Q: The target is a single-stranded DNA-binding protein from Photobacterium, possibly just one domain of it: MQNLLSIDGDLITCRVMSVRVKQGTNGPFGSINVVTQRRKNNPEYSQNNLNVSKYIYCDEYYWVNISGAIAKKLVQNPQGLNSGDELIIKYEAGQYIKTGDQYPIITMQAKSILLHITKVELDCLKHNFPKQRNYSSKHNQVSQYANVPQKYNSPPTDRWSSQPA

The starting nanobody, numbered sequentially along its chain, is: EVQLVESGGGLVQAGGSLRLSCAASGFTSRILLTTWYRQAPGKEREWVAAITYRGSTFYADSVKGRFTISRDNSKNTVYLQMNSLKPEDTAVYYCNVYELLPSGRLKNYWGQGTQVTVSS

The predicted pose of the binder on its target:
Amino acid sequence: MQNLLSIDGDLITCRVMSVRVKQGTNGPFGSINVVTQRRKNNPEYSQNNLNVSKYIYCDEYYWVNISGAIAKKLVQNPQGLNSGDELIIKYEAGQYIKTGDQYPIITMQAKSILLHITKVELDCLKHNFPKQRNYSSKHNQVSQYANVPQKYNSPPTDRWSSQPA
Amino acid sequence: EVQLVESGGGLVQAGGSLRLSCAASGFTSRILLTTWYRQAPGKEREWVAAITYRGSTFYADSVKGRFTISRDNSKNTVYLQMNSLKPEDTAVYYCNVYELLPSGRLKNYWGQGTQVTVSS
């Protein structure tokens, strides 16, 4: 069973818990609190106890820092990203040492939001799956890339793409 | 049975081009994001490019302007056109797909990889 929410290399698949953004003197900045899941071996699973699943999925919470174009869009439209939305974020890991500390603080810096599904869009996509559960033939050629119904569809443009200046 | 099959890798001289394909089959639900990753020997896996169900595309800075990701919905296939190849592009290239399940959760899949070798 594949993980539903996960960290894969420098991508994190997650759900938004909260968003903080403000305009600072050095430009807009902020952070997104997110939840993701990590697959772990179930400690109760064994050859002598097959009544439980081999794997369990544990929630893990992260703060993902935002700046630049992502933060600018959220300063301009704070409702552009909400609790319950799902994201796939391309991030870079980093670290810094506070003055006087010996140990670094590990950071996650968002570089791109590759996928953003709003709660409304997610509900729409769930309710509008094609009726091809009876796939016995390849003659069912409904594209898995079919669009979300219009009333729940966001504009065709990507909400998070930015052009270099 | 869900399958992702990469193809189109091979040996090419610097400055040349290759087109990778990622053919998806056995999916019963919607594919929302397809990405390409690569991994060179002794290095961490590196994200390369992505295309969303809406057709939006994203690229790593190291490949922007040289690589183009595209999709053919009729064949359930995503392509990575790689132009102006450099020896630094030598790696195994992996296709990665996010499927939206009926439950509303995303499920992730990886292909087996295809080798790209760029000689100087």

A: Every structure and outcome here is computed, with no binding measurements behind it.

Q: What does L101Q do in the nanobody's CDR3, where Leu101 rests against target Leu4?

A: The modelled interaction is essentially unchanged, so the starting design remains the parent sequence. Gln101 only grazes target Phe129. Nanobody Arg105 also leaves Leu4, while framework Asn76 meets target Tyr145. The Leu4 contacts appear dispensable.

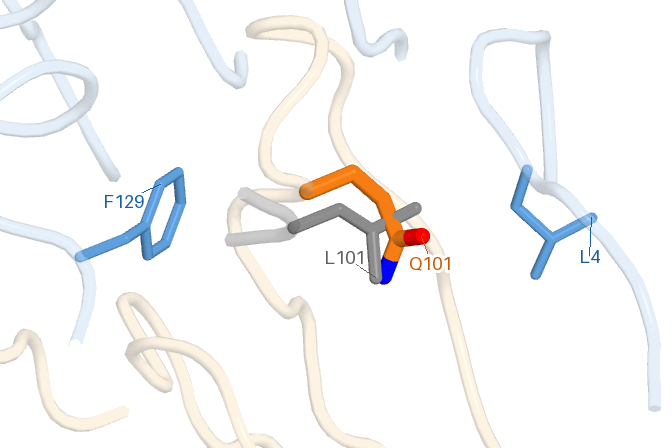
L101Q is shown with target Leu4 and Phe129, with the old side chain gray, the new one orange and target residues blue. Only one of the repeated predictions is pictured each time, with dashes for its possible hydrogen bonds; the text counts only contacts that most of the models share.

Q: What about L100I with R105S? In CDR3, Leu100 touches target Leu122, Leu125 and Phe129, while Arg105 touches target Leu4 near the like-charged Arg15.

A: This design is less likely to bind, by the model, and has no reliable placement. Isoleucine branches closer to the backbone and may fit that hydrophobic patch poorly, but either substitution could be responsible.

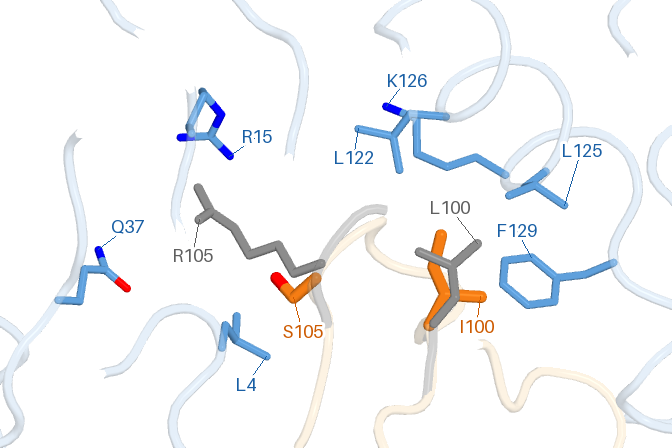
L100I and R105S are overlaid on the parent's pose near target Leu4, Arg15, Leu122, Leu125 and Phe129.

Q: And S56T with K107E? Ser56 in CDR2 meets target Asp158, and Lys107 in CDR3 meets target Gln2.

A: Predicted binding holds level, and the parent sequence stays. Thr56 keeps the Asp158 contact, while Glu107 brushes target Asn3 and Tyr57. Nanobody Arg105 trades its closeness to target Arg15 for a hydrogen bond to Gln37. Even a charge reversal seems tolerable at this lightly engaged spot.

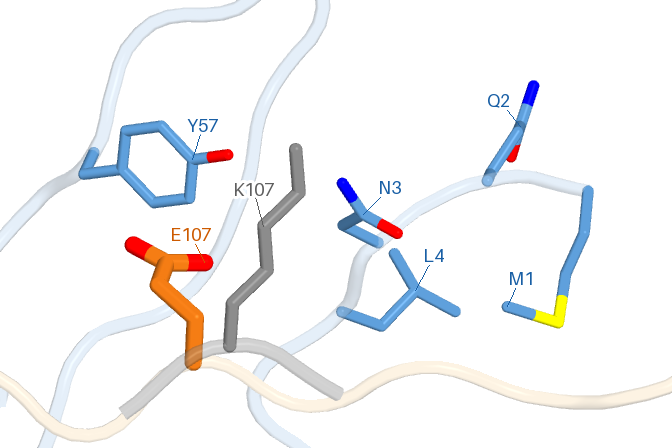
K107E is shown with target Gln2, Asn3 and Tyr57.

Q: Ser103 in CDR3 just skims target Lys126. How does S103G fare?

A: The modelled interaction gets weaker, with no dependable pose. So faint a contact hardly explains that, though glycine might make the loop too flexible.

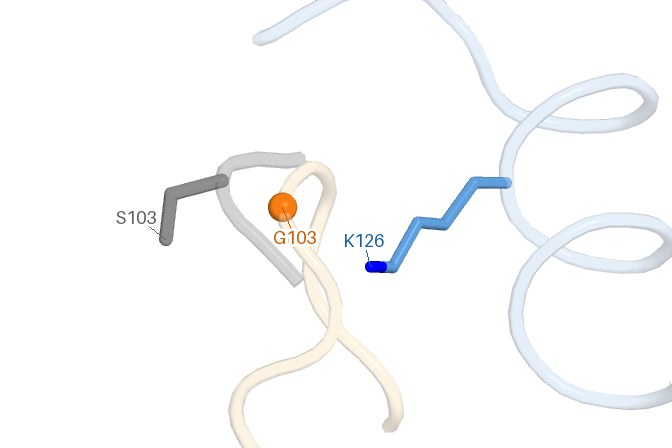
S103G is shown beside target Lys126.

Q: Suppose CDR3 takes P102V and L106G. Pro102 lies against target Phe129, and Leu106 against target Thr13 and Ile88.

A: Binding becomes less likely, by the model, and no convincing complex forms. The pair removes a rigid proline and a hydrophobic side chain, so both loop shape and packing could suffer.

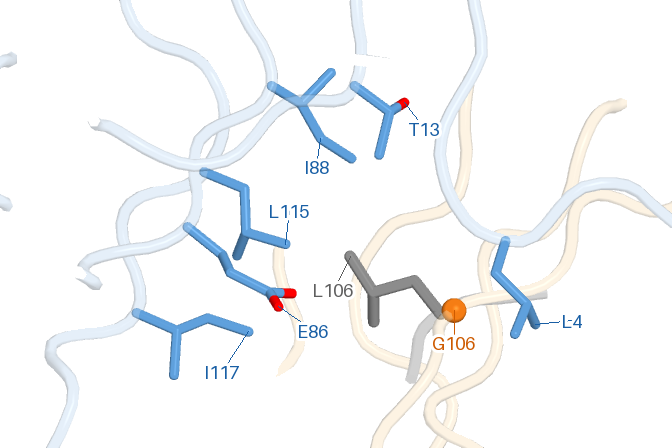
L106G is overlaid on the parent's pose near target Thr13 and Ile88.

Q: What if R30P accompanies L101Q? Arg30 in CDR1 touches target Leu125 and Phe129 and hydrogen-bonds to the backbone of Asn128 and Asn147. Leu101 touches target Leu4.

A: The modelled interaction gets stronger, and this becomes the parent sequence. Pro30 sits against target Phe129 and Ala146, Gln101 has no lasting contact, and nanobody Arg105 leaves target Leu4. Since L101Q alone was neutral, R30P probably supplies the gain, perhaps by stiffening CDR1 while setting a nonpolar ring against an aromatic one.

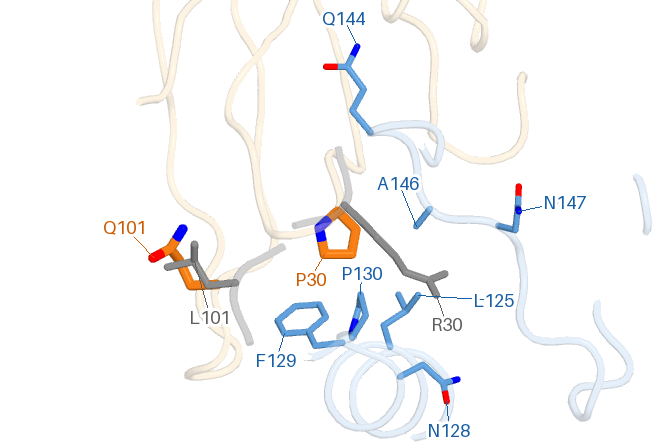
R30P and L101Q are shown with target Leu125, Asn128, Phe129, Ala146 and Asn147.

Q: How about Y53F with R54Y in CDR2? Tyr53 contacts target Leu115, Ile117, Ala146 and Val148. Arg54 forms a salt bridge with target Glu121, near the like-charged Arg159.

A: The design is far less likely to bind, by the model, and cannot be placed with confidence. Tyrosine cannot replace the salt bridge, a plausible cause, although this pair alone cannot settle that.

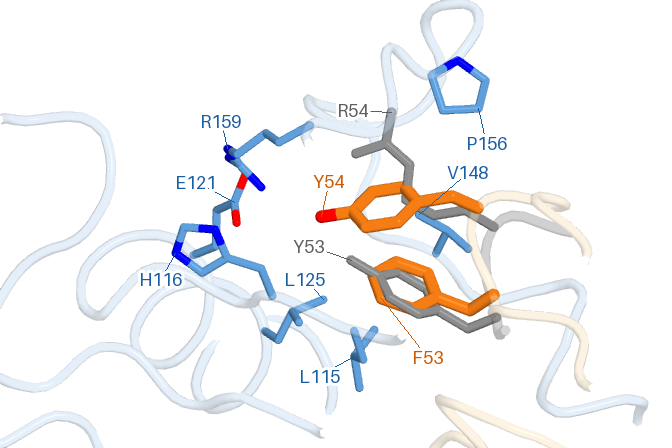
R54Y and Y53F are shown with target Leu115, Glu121, Val148 and Arg159.

Q: Leu33 in CDR1 touches target Ile88, and Leu100 touches target Leu122 and Leu125. What follows from L33V with L100V?

A: The modelled interaction gets much weaker, leaving no trustworthy pose. Valine is shorter than leucine and may fall short of either hydrophobic surface.

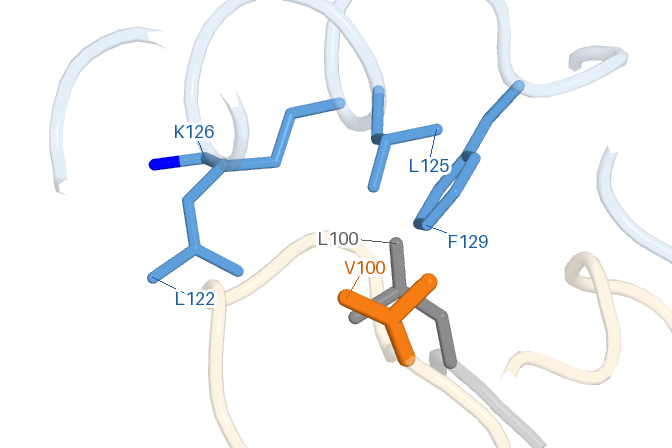
L100V is shown with target Leu122, Leu125 and Phe129.

Q: And Y53F with N108S? Tyr53 lies against target Leu115, Ile117, Ala146 and Val148, while Asn108 in CDR3 makes no persistent contact.

A: The model finds this design more likely to bind, and both substitutions enter the parent sequence. Phe53 retains only Leu115, and Ser108 has no regular partner. Dropping a hydroxyl may suit nonpolar surroundings, but the contacts do not explain the gain or show which substitution earns it. R54Y now looks the likelier cause of the earlier loss.

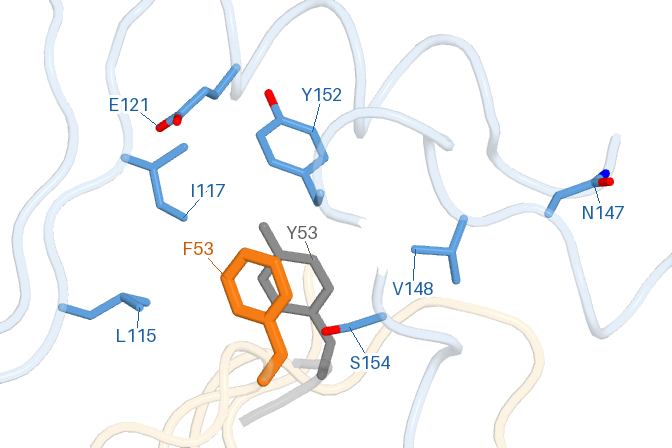
Y53F is shown with target Leu115, Ile117 and Val148.

Q: What happens with I31H and T52M? Ile31 in CDR1 currently has no consistent target contact, and Thr52 in CDR2 touches target Leu115.

A: Predicted binding is much weaker, and no clear pose emerges. Methionine may crowd the space beside Leu115, or histidine may disturb CDR1.

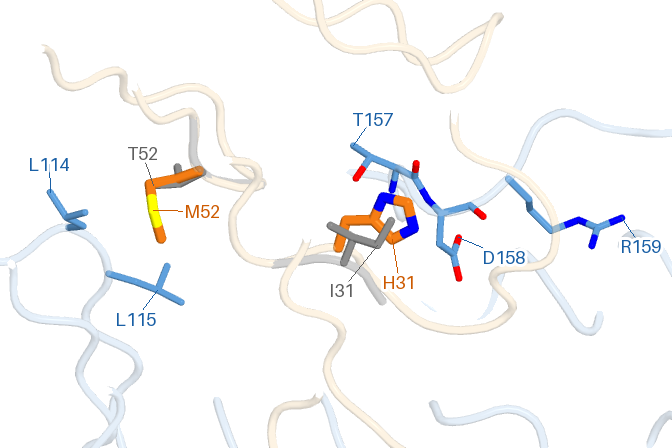
T52M and I31H are overlaid on the parent's pose near target Leu114, Leu115 and Asp158.

Q: Suppose I31H comes with Y98W instead. Ile31 lacks a steady partner, while Tyr98 in CDR3 meets target Leu11 and Ile88.

A: This too is far less likely to bind, by the model, with its placement unresolved. Tryptophan could be too bulky there, though the shared I31H is also suspect.

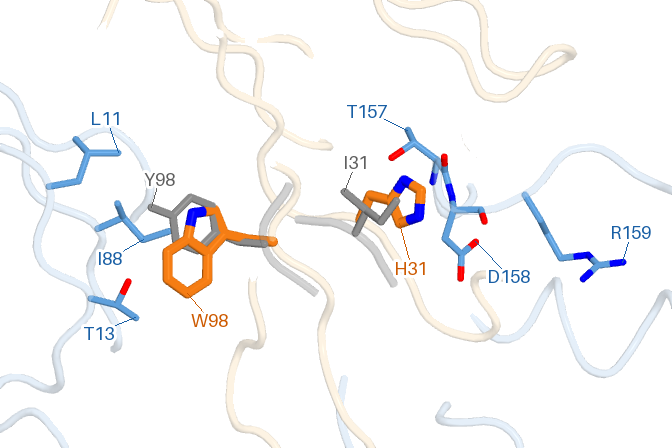
Y98W and I31H are overlaid on the parent's pose near target Leu11, Ile88 and Asp158.

Q: What about S29P with I31F, both in CDR1? Ser29 touches target Phe129, and Ile31 again has no fixed partner.

A: The modelled interaction weakens sharply, without a credible pose. A proline next to nanobody Pro30 may distort the loop. Ile31 might also support the loop's shape, since every design replacing it fares badly, but it never changes alone.

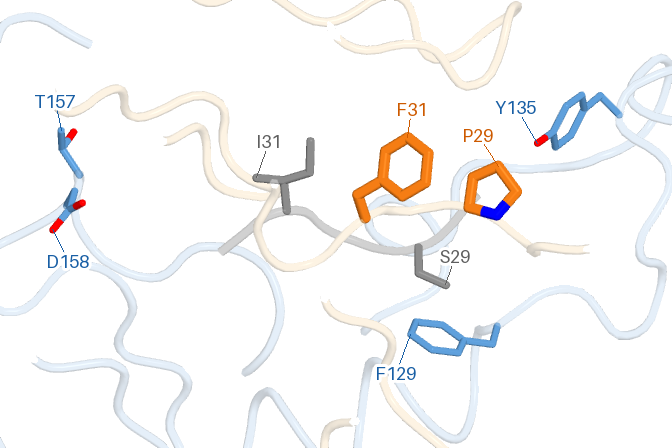
S29P and I31F are shown with target Phe129, Tyr135 and Asp158.

Q: Nanobody Arg105 now leans on target Tyr57. What does R105K do?

A: The modelled interaction gets weaker. Lys105 contacts target Leu4 and Leu5 and sits near the like-charged Arg15, while nanobody Ser56 gains a hydrogen bond to the backbone of target Asp158. Arginine's flat, spread-out charged group may suit this spot better than lysine's compact one.

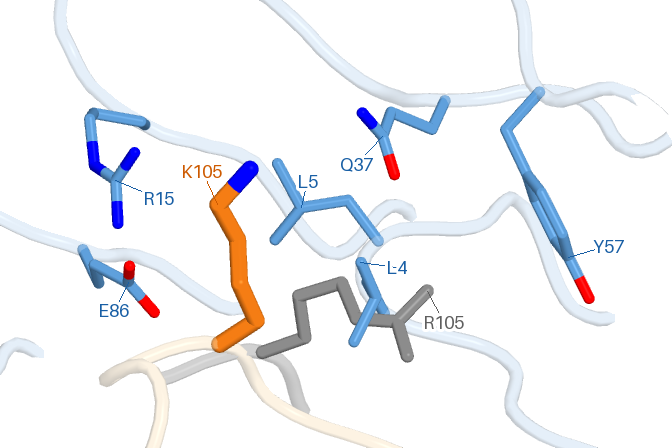
R105K is shown with target Leu4, Leu5, Arg15 and Tyr57.

Q: And L100I alone, where Leu100 touches target Leu122 and Leu125?

A: It is less likely to bind, by the model. Ile100 keeps Leu122 but loses Leu125, although framework Thr77 gains a backbone hydrogen bond to target Tyr145. The two side chains are isomers, so shape probably matters beyond hydrophobicity.

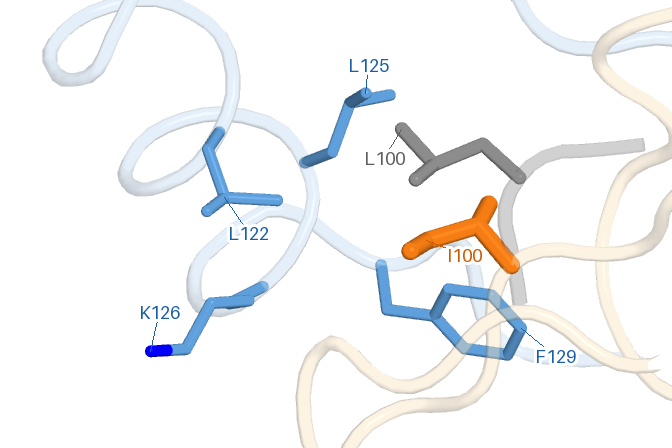
L100I is shown with target Leu122, Leu125 and Phe129.

Q: How does L100H with S103D fare? Leu100 contacts those same target leucines, and Ser103 skims target Lys126.

A: Predicted binding falls steeply, and the nanobody finds no settled position. Polar histidine probably suits the leucine patch poorly, and any attraction between Asp103 and Lys126 does not rescue the pair. Their separate effects are unknown.

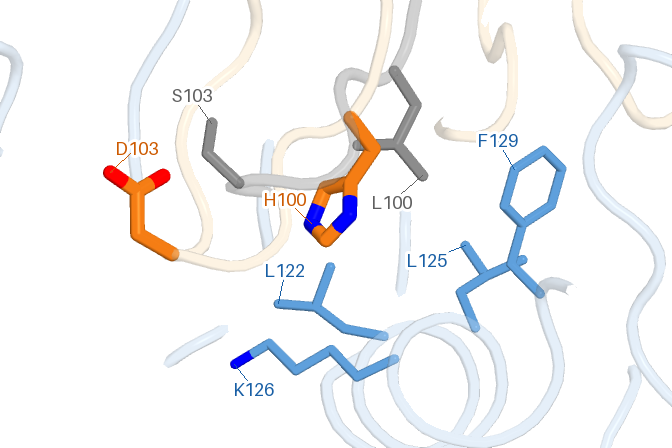
L100H and S103D are shown with target Leu122, Leu125 and Lys126.

Q: Nanobody Pro30 rests against target Phe129. What about P30V?

A: The modelled interaction gets weaker. Val30 still touches Phe129, but the pose shifts. With proline favored over both arginine and valine, its backbone constraint seems to matter more than nonpolar contact alone.

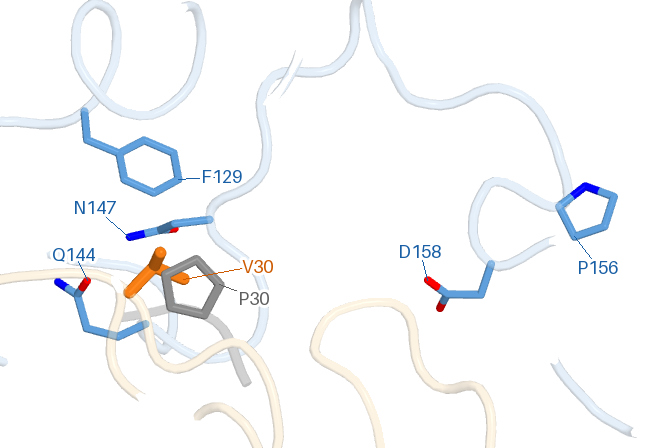
P30V is shown with target Phe129, Gln144 and Asn147.

Q: What does T52N do in CDR2, where Thr52 touches target Leu115?

A: Binding becomes more likely, by the model, and the substitution is kept. Asn52 hydrogen-bonds to the backbone of target Leu114 and to Asp158. Its small amide can both donate and accept hydrogen bonds, which likely suits these polar groups beside a hydrophobic surface.

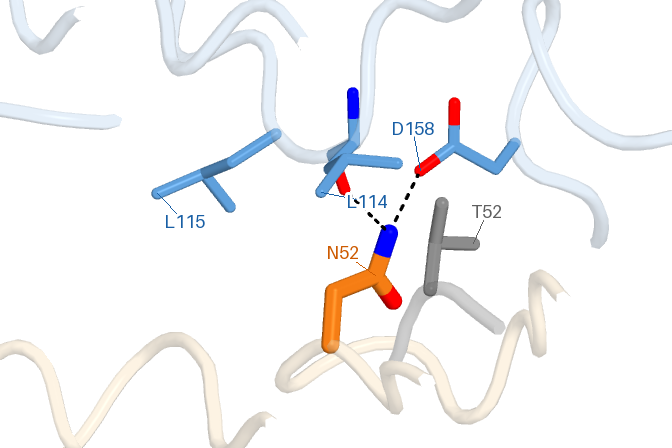
T52N is shown with target Leu114, Leu115 and Asp158.

Q: Which design comes out best overall?

A: The one carrying R30P, T52N, Y53F, L101Q and N108S. It is far more likely to bind than the start, by the model, though its predicted interface is only moderately certain.

Its sequence is: EVQLVESGGGLVQAGGSLRLSCAASGFTSPILLTTWYRQAPGKEREWVAAINFRGSTFYADSVKGRFTISRDNSKNTVYLQMNSLKPEDTAVYYCNVYELQPSGRLKSYWGQGTQVTVSS

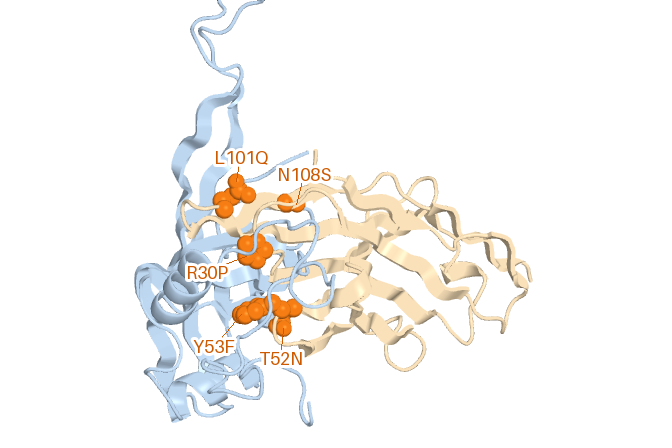
The final complex shows the target in pale blue, the nanobody in pale orange and the substituted side chains as orange spheres.

Q: What does this target want from a binder?

A: The predictions favor well-fitted nonpolar side chains on two surfaces. Target Leu122, Leu125 and Phe129 take nanobody Leu100, with Pro30 and Pro102 against Phe129. The target's strand residues Ile88, Leu114 and Leu115 take nanobody Leu33, Leu106, Trp47, Phe58 and Phe53.

Polar partners complete the modelled interface. Nanobody Asn52 bonds to the target's Leu114 backbone and Asp158, and Arg54 pairs with target Glu121. In the final model, nanobody Ile31 makes backbone hydrogen bonds with target Gln144 and Ala146, while Tyr98 and Ser108 bond to target Asp8.

The clearest support, from single substitutions, is for proline at nanobody position 30, asparagine at 52, leucine at 100, serine at 103 and arginine at 105. Positions 56, 101 and 107 look tolerant. The predictions disfavor reshaping Leu100 or putting glycine in CDR3 and, on the less direct evidence of paired substitutions, replacing Ile31, giving up Arg54's charge, or adding bulky side chains at 52 and 98.